Side-chain recognition between a minibinder and a nitrite reductase subunit

The target was the small subunit of an assimilatory NAD(P)H nitrite reductase from an unclassified member of the Planctomycetota, or possibly one domain of that subunit. Its binding site consisted mostly of loops, with a few strand residues, and mixed hydrophobic side chains with charges and accessible backbone. The binder was a helical protein of 94 residues.

Target sequence: MLQRLLNLFRKQPTLVQGAAKLPEGESKKLSFGDPLAGRGVDVILAKVGGEILAIDARCPHAGGFLIDGPLVDGRLVTCPLHNYHFDPKSGACTNAPCGKARVYRTEAVGDDVQVYV

Starting binder sequence: QRRRSAQFDFQNYSPAQRKRYYEQNKEYFQRLYRLLRRNGLRRLFKNIVKGKPSPEQRREFQKLLRKLFGKHKHSYRYYYYDFKIMFYFYRQEQ

The predicted pose of the binder on its target:
């Protein structure tokens, strides 16, 4: 009970089962919490250079979702609304002067990935 | 001027990209659609996001969003495009 209370004050990751199995150059959208009501986040996990990266699925320009699936040039996530490309490592937009998307820390645990949202 | 006017250009994506966008977000869009259906707001919201909303329509939309979702930090823009895209995918629904 006491240890449970102490853990409430520490940031805890969310484990995504099987996420480390994502193929190189692929990506997948996931939801944490309930983003519909604004009480959560939507994230795209992307595998680039053997690393699972986590980028906010909301385009910082217009708020549309970034598209998952195959990465452009094996590394970039695309916003379909204005065809912006984002580096999932840095969140930087690479082909337009738009703001950075938020990125999240990840940690591989066997076949799974912990995501710090 | 063309460069000055930001346009909603979801149609610029290929049919395959539009299909992928739907599939990756299907649960979210289904939940939005059911939420509007349960509240009898589908036709009203469809009309609001169909074209460029007037200032009055924008205020009405924001009031209704607060009623549907409760207290939020989300702007009008956050939901406007979500509903606009949702109605694009569900345009054949009767």
């Amino acid at each position: 009970m006491l240890q449970r209370l102490l853990n409430l004050f520490r940031k805890q990751p969310t484990l995504v089962q099987g996420a480390a199995k994502l193929p190189e150059g692929e990506s997948k959208k996931l939801s944490f919490g309930d983003p519909l009501a604004g009480r959560g986040v939507d994230v795209i996990l992307a595998k680039v250079g053997g690393e699972i990266l986590a980028i906010d699925a909301r385009c910082p320009h217009a708020g549309g979702f970034l598209i998952d699936g195959p990465l452009v040039d094996g590394r970039l996530v695309t916003c379909p609304l204005h065809n912006y490309h984002f580096d999932p490592k840095s969140g930087a937009c690479t082909n337009a002067p738009c703001g950075k998307a938020r990125v999240y820390r990840t940690e591989a645990v066997g076949d799974d990935v912990q995501v710090y949202v | 001027q063309r460069r000055r006017s930001a346009q909603f250009d979801f149609q610029n994506y290929s049919p395959a990209q539009r299909k992928r966008y739907y599939e990756q977000n299907k649960e979210y869009f289904q939940r939005l659609y059911r939420l509007l259906r349960r509240n009898g707001l589908r036709r009203l919201f469809k009309n609001i996001v169909k074209g460029k909303p007037s200032p009055e329509q924008r205020r009405e939309f924001q009031k209704l969003l607060r009623k549907l979702f409760g207290k939020h930090k989300h702007s009008y823009r956050y939901y406007y495009y979500d509903f606009k895209i949702m109605f694009y995918f569900y345009r054949q629904e009767q």

In the starting model, the binder's second helix lay across the target's K29, L36, F65, I67 and D68. The first helix and the loop after it met target residues P80, L81 and H82, while the fifth helix approached target R58 and A62.

All structures and binding changes described here were computed, not observed in an experiment. Each trial applied several substitutions to the incumbent, the best design up to that point, and was judged against it.

Trial 1 introduced R4K, D9M and F29L. D9, in the first helix, had rested against target H82, whereas R4 and F29 had no lasting contact with the target. Predicted binding was reduced, and the starting design remained the incumbent. M9 lay against target L81, and some neighboring contacts were added, but binder R20 no longer packed against target D68, nor binder N25 against target K29. These losses along the second helix may have outweighed the gains.

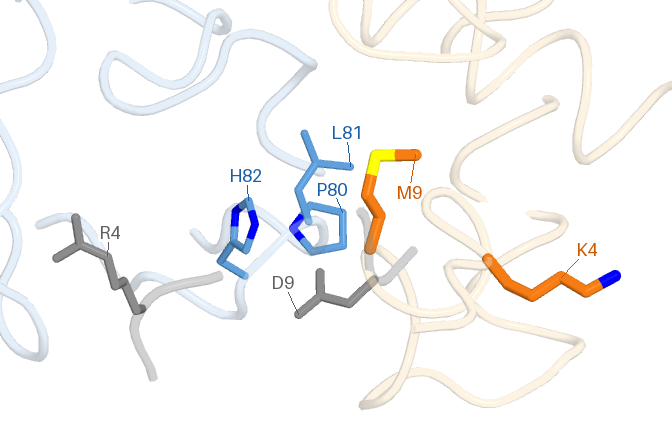
D9M and R4K are shown with target P80, L81 and H82; in the close-ups, old side chains are gray, new ones orange and target residues blue. Here and below, any dashes link polar atoms that lie close in one sampled model; only those that persist from model to model count as bonds in the text.

Trial 2 combined Y13W, N25D and Y79V. The loop residue Y13 had touched target T78, P80 and N83 and hydrogen-bonded to the backbone of C79. N25, in the second helix, had hydrogen-bonded to target K29 and lain against F65, while Y79 only grazed target L36. The result was a large reduction in predicted binding, with no reliable placement of the binder. Tryptophan may have been too bulky for its site, or aspartate poorly suited to lying beside an aromatic ring.

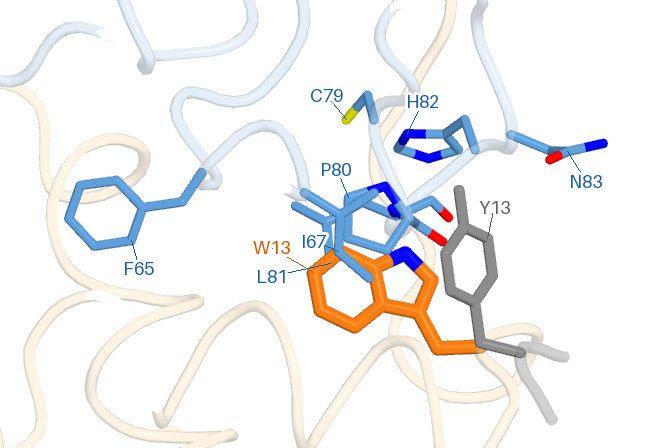
Y13W is shown with target C79, P80, L81 and N83.

Trial 3 brought together D9M, Y13M and R77T. D9 and Y13 held the contacts already described, and R77, in the fifth helix, brushed target H61 and A62. Predicted binding improved, and all three substitutions passed into the new incumbent. M13 lay on target P80, with M9 lightly touching L81 and T77 lightly touching A62. Flexible, nonpolar methionines plausibly suited the proline and leucine surface, even at the cost of the tyrosine's hydrogen bond. D9M had also been part of the reduction in trial 1, however, and no single substitution could be credited.

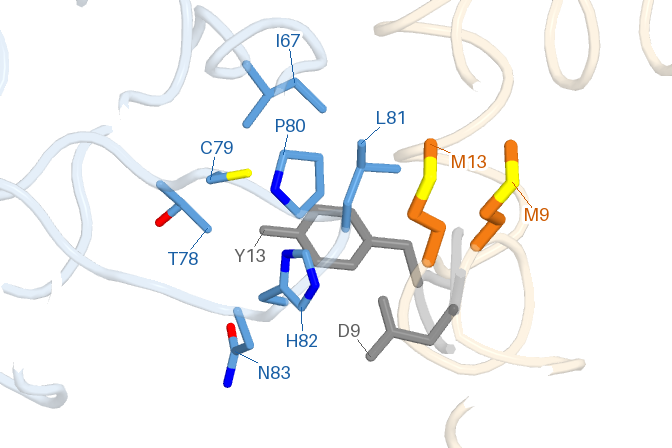
Y13M and D9M are shown with target P80, L81, H82 and N83.

In trial 4 the substitutions were R34E, H72L and Y78T. Neither R34 nor the loop residue H72 held a persistent contact in the incumbent, while Y78, in the fifth helix, lay against target R58 and G63. This combination improved predicted binding and became the incumbent. T78 kept the contact with G63, E34 and L72 stayed clear of the target, and binder K73 gained a hydrogen bond to the backbone of target G40. A smaller residue at 78, or a change in the loop beside K73, may have let this region settle more closely.

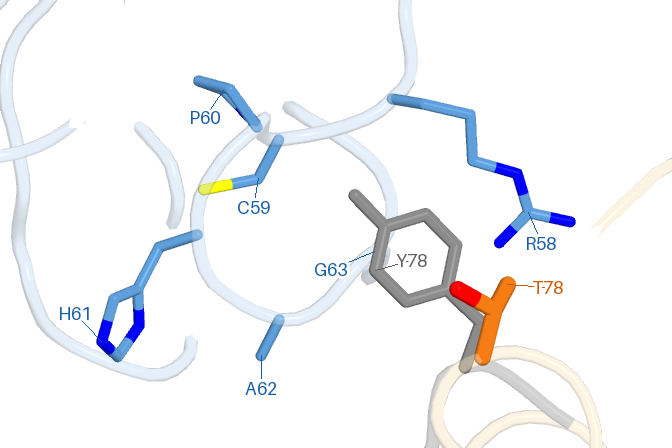
Y78T is shown with target R58, A62 and G63.

Trial 5 tested F10Y, Q30E and H74P. F10 and Q30 had no regular partner in the incumbent, but the loop residue H74 rested on target R58. Predicted binding was sharply reduced, and no dependable arrangement of the complex emerged. Proline would have removed the imidazole and restricted the backbone next to K73, although the other substitutions could also have contributed.

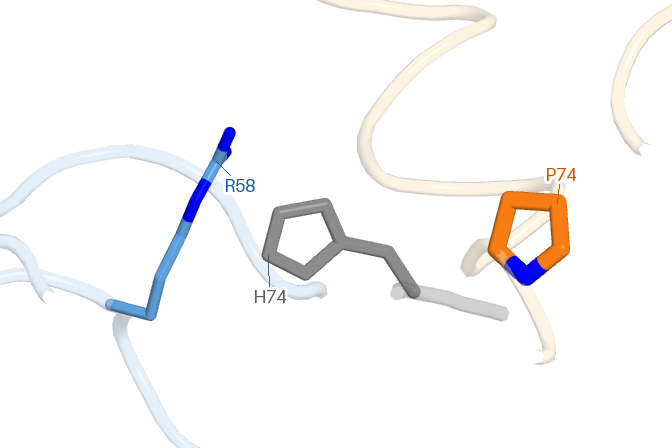
H74P is shown with target R58.

Trial 6 altered the fifth helix with Y80A, D82H and F83A. D82 had formed a salt bridge with target R58, and neither aromatic residue had maintained contact with the target. A large reduction in predicted binding followed. The binder shifted, with its new H82 lying against target F65 and the salt bridge gone. Binder Q24 gained a hydrogen bond to target D68 but lost one to the backbone of L66. Histidine could not supply the negative charge that complemented arginine, and the two alanines may also have loosened the binder's own packing.

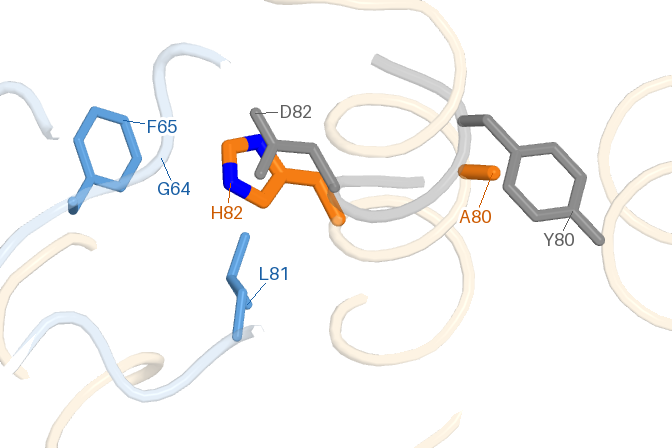
D82H and Y80A are shown with target G64, F65 and L81.

Trial 7 made the substitutions N12R, H74F and T78V. N12, in the first helix, had hydrogen-bonded to the backbone of target L81, while H74 lay on target R58 and T78 on target G63. Predicted binding was greatly reduced, leaving the binder's position uncertain. Arginine was perhaps too long to reproduce the asparagine's bond, and the other two substitutions removed polar groups from the interface.

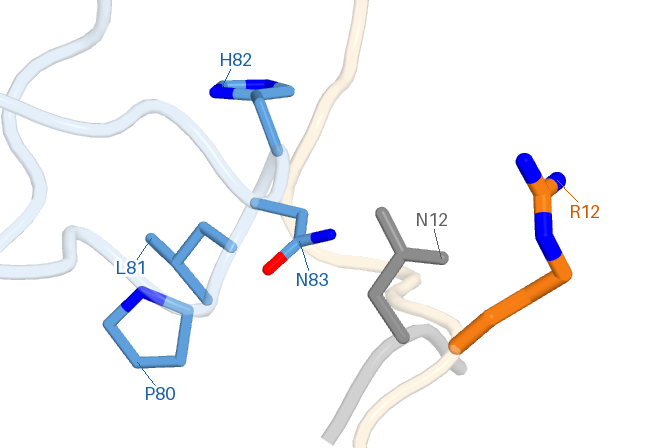
N12R is shown with target P80, L81, H82 and N83.

Trial 8 grouped R4K, F29L and D82H. Of the original residues, only D82 had engaged the target, through its salt bridge to R58. Here predicted binding was much reduced. As in trial 6, the binder shifted, the histidine moved onto target F65, and binder Q24 lost its bond to the backbone of target L66. The same rearrangement with different accompanying substitutions suggested that the salt bridge helped hold the binder in register, though D82H was never tested alone.

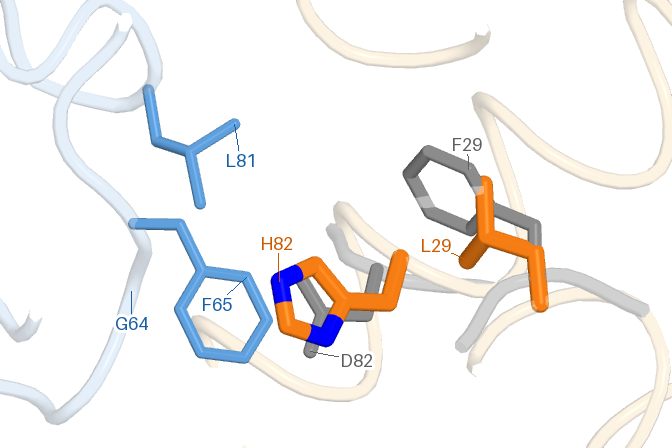
D82H and F29L are shown with target G64, F65 and L81.

Trial 9 placed two prolines in one loop, G70P and H74P, and added E93N in the fifth helix. H74 had touched target R58, while G70 and E93 had no consistent partners. Predicted binding was reduced. P74 did not retain the contact with R58, binder K73 lost its bond to the backbone of target G40, and binder K71 came near the like charge of target R39. The prolines probably reshaped the loop. Since this complex still had a defined arrangement, H74P seemed insufficient to explain all of trial 5.

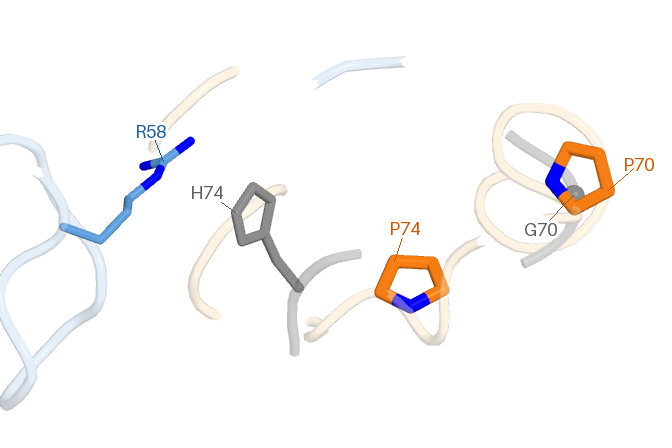
H74P and G70P are shown with target R58.

Trial 10 comprised S5T, R20A and Y81F. R20, in the second helix, had lain against target I67 and formed a salt bridge with D68, despite the nearby positive charge of target K28. Y81 just reached target A62, and S5 had no stable contact. The variant showed a steep reduction in predicted binding and could not be placed with confidence. R20A seemed the likeliest cause, since alanine offered neither the charge nor the long aliphatic stem of arginine, and the other changes were conservative.

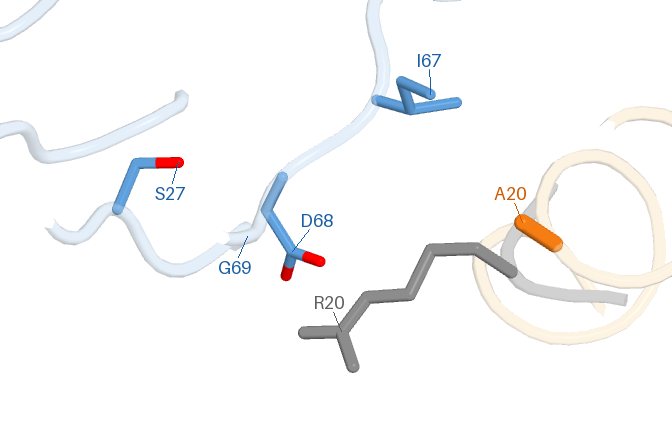
R20A is shown with target I67, D68 and G69.

Trial 11 introduced F8E, K73G and Y79L. K73 had hydrogen-bonded to the backbone of target P35 and G40 and rested against G38. F8 skimmed target L81, and Y79 made no sustained contact. Predicted binding was strongly reduced, with no trustworthy binding geometry. Glycine removed an amino group well suited to backbone carbonyls, and glutamate brought charge near a leucine; either might have been costly.

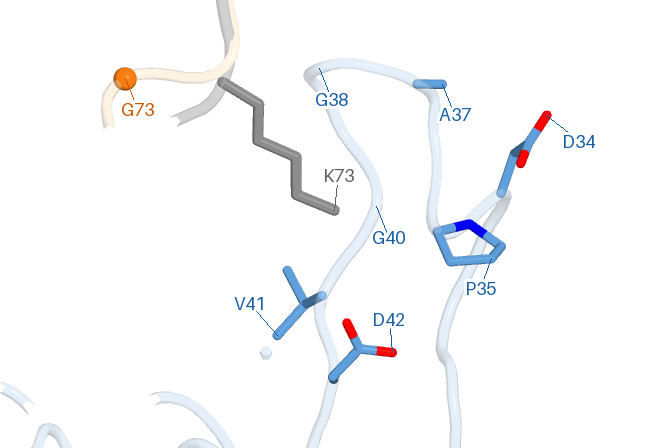
K73G is shown with target P35, G38 and G40.

Trial 12 combined N25M, T77F and T78S. N25 had touched target K29 and F65 and hydrogen-bonded to the lysine, T77 had grazed target A62, and T78 had rested on target G63. The reduction in predicted binding was large. M25 kept the packing but not the hydrogen bond, F77 found no partner, and S78 only brushed target R58 and G63. Binder N12 also lost its bond to target L81. Nonpolar contact at position 25 apparently did not replace the polar interaction, and serine may have been too small at 78.

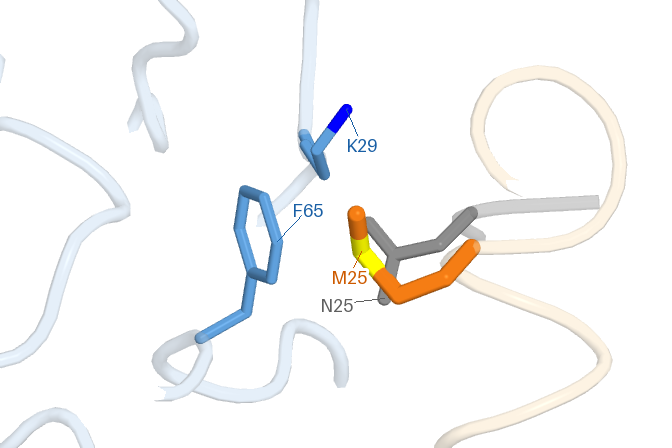
N25M is shown with target K29 and F65.

Trial 13 applied F8H, Q24E and R31H. Q24, in the second helix, had fitted against target K29, I67 and D68 and hydrogen-bonded to the backbone of L66 and D68. R31 had paired with target D34 and lain on L36, while F8 lightly touched target L81. Predicted binding was markedly reduced, and the complex had no well-defined arrangement. Glutamate lacked the amide's hydrogen-bond donor and brought negative charge toward D68, and histidine at 31 was unlikely to preserve the salt bridge.

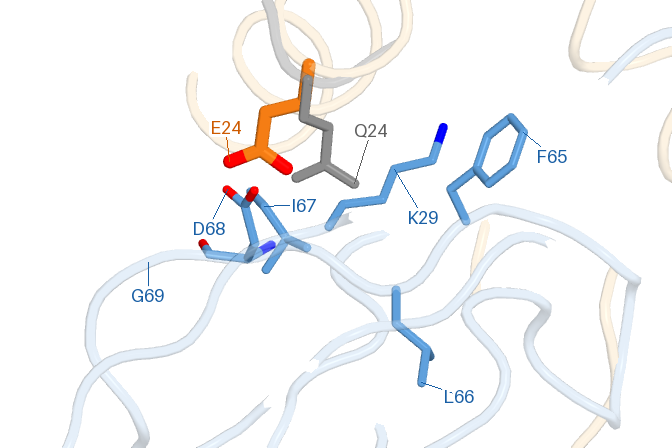
Q24E is shown with target K29, L66, I67 and D68.

Trial 14 tested M9W, Y21V and N25Y. In the incumbent, M9 lay against target L81 and H82. Y21, in the second helix, touched target F65 and P80 and hydrogen-bonded to the F65 backbone, and N25 met target K29 and F65. These substitutions greatly reduced predicted binding. The binder shifted, taking W9 to target P80 and N83 and V21 to I67. Y25 stayed against K29 and F65 but bonded to the L66 backbone in place of the lysine. Redistributing bulk along the helix probably spoiled its fit, and valine could not reproduce the tyrosine's reach or hydrogen bond.

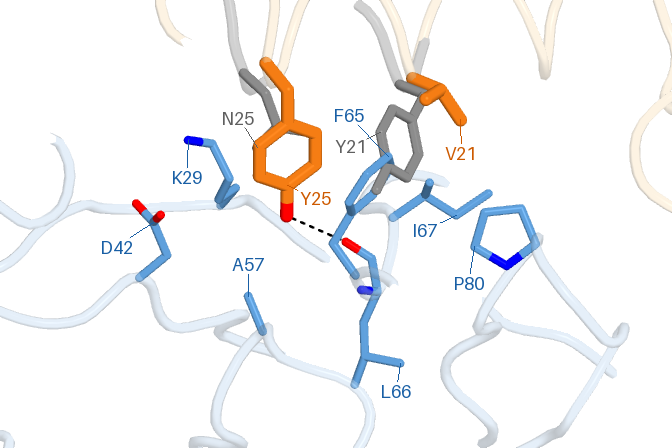
N25Y and Y21V are shown with target K29, F65, L66, I67 and P80.

Trial 15 involved S5D, Q24H and R31M. S5 had no fixed partner, Q24 bonded to the backbone of target L66 and D68, and R31 paired with target D34. Again predicted binding was heavily reduced, and the binder's placement was unresolved. A rigid imidazole may have failed to match the amide's geometry, and methionine lacked the arginine's charge. Because positions 24 and 31 changed together, as in trial 13, their effects could not be separated.

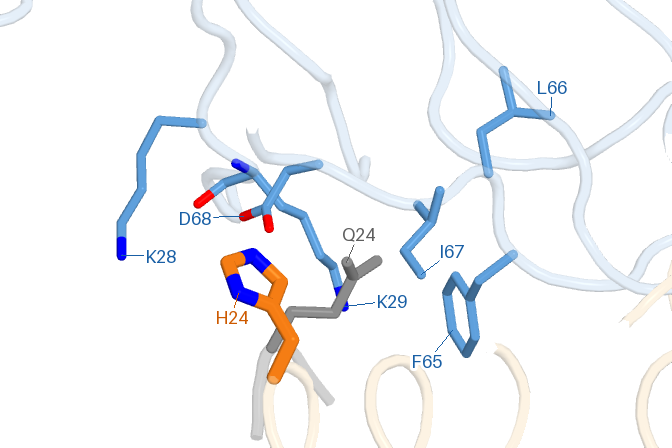
Q24H is shown with target K29, L66, I67 and D68.

Trial 16 joined Y21Q, K73E and T78V. Y21 had spanned target F65 and P80, K73 had bonded to the backbone of target P35 and G40, and T78 had touched target G63. A severe reduction in predicted binding resulted, without a credible model of the complex. Glutamine gave up the aromatic surface at 21, and glutamate could not donate hydrogen bonds to carbonyls. T78V also appeared in trial 7, but its own share remained unclear.

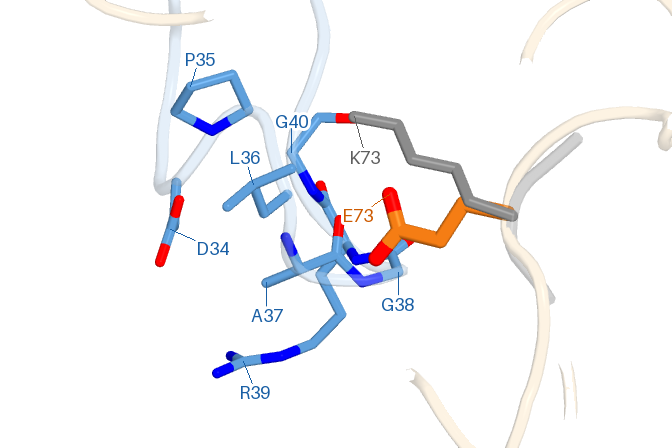
K73E is shown with target P35, G38 and G40.

Trial 17 used Y21K, Q24R and K73R. All three original residues had hydrogen-bonded to target backbone: Y21 at F65, Q24 at L66 and D68, and K73 at P35 and G40. Predicted binding was reduced by a wide margin, and no convincing orientation was found. The new positive charges at 21 and 24 may have been repelled by target K29. K73R preserved charge, and its effect could not be read beside those more drastic changes.

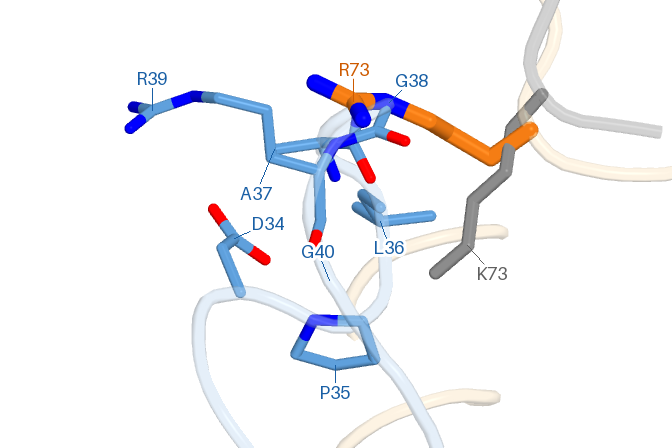
K73R is shown with target P35, G38, R39 and G40.

Trial 18 introduced M9Y, P53A and L64V. M9 had lain against target L81 and H82, whereas P53, in a loop, and L64, in the fourth helix, had no enduring contact. Predicted binding was reduced. Y9 touched the same target residues as methionine, and A53 and V64 gained no partners, so the contacts did not explain the result.

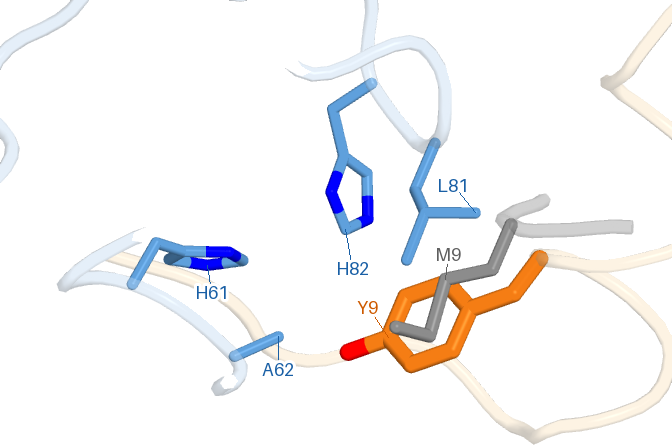
M9Y is shown with target L81 and H82.

The best design overall was the incumbent from trial 4, carrying D9M, Y13M, R34E, H72L, R77T and Y78T. Its predicted binding was greatly improved over the start, and its interface was modelled with confidence.

Final binder sequence: QRRRSAQFMFQNMSPAQRKRYYEQNKEYFQRLYELLRRNGLRRLFKNIVKGKPSPEQRREFQKLLRKLFGKLKHSYTTYYYDFKIMFYFYRQEQ

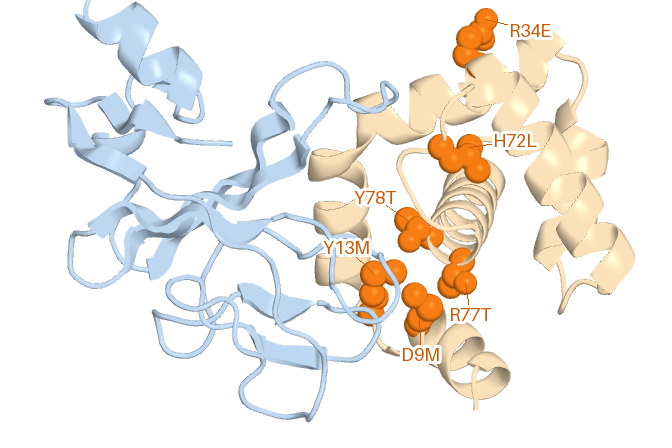
The whole final complex is shown with the target pale blue, the binder pale orange and the side chains that differ from the start as orange spheres.

The predictions favored a binder whose second helix carried the center of the interface: tyrosine at 21 against target F65 and P80, glutamine at 24 bonding to the backbone of target L66 and D68, and asparagine at 25 bonding to target K29. Binder Y28 and L32, which were never varied, covered target L36. Complementary charges flanked this center, with binder R20, R31 and D82 paired with target D68, D34 and R58, respectively.

At the edges, the favored design had flexible nonpolar side chains at 9 and 13 over the target's P80 to H82 segment, asparagine at 12 for the target L81 backbone, lysine at 73 for the target P35 and G40 backbone, histidine at 74 on target R58, and a compact threonine at 78 against target G63. The predictions argued against removing salt bridges, replacing the amides at 24 and 25 or the ring at 21, adding aromatic bulk at 9, and putting prolines in the loop around 73. Since every trial changed several residues, these preferences were inferences from combinations.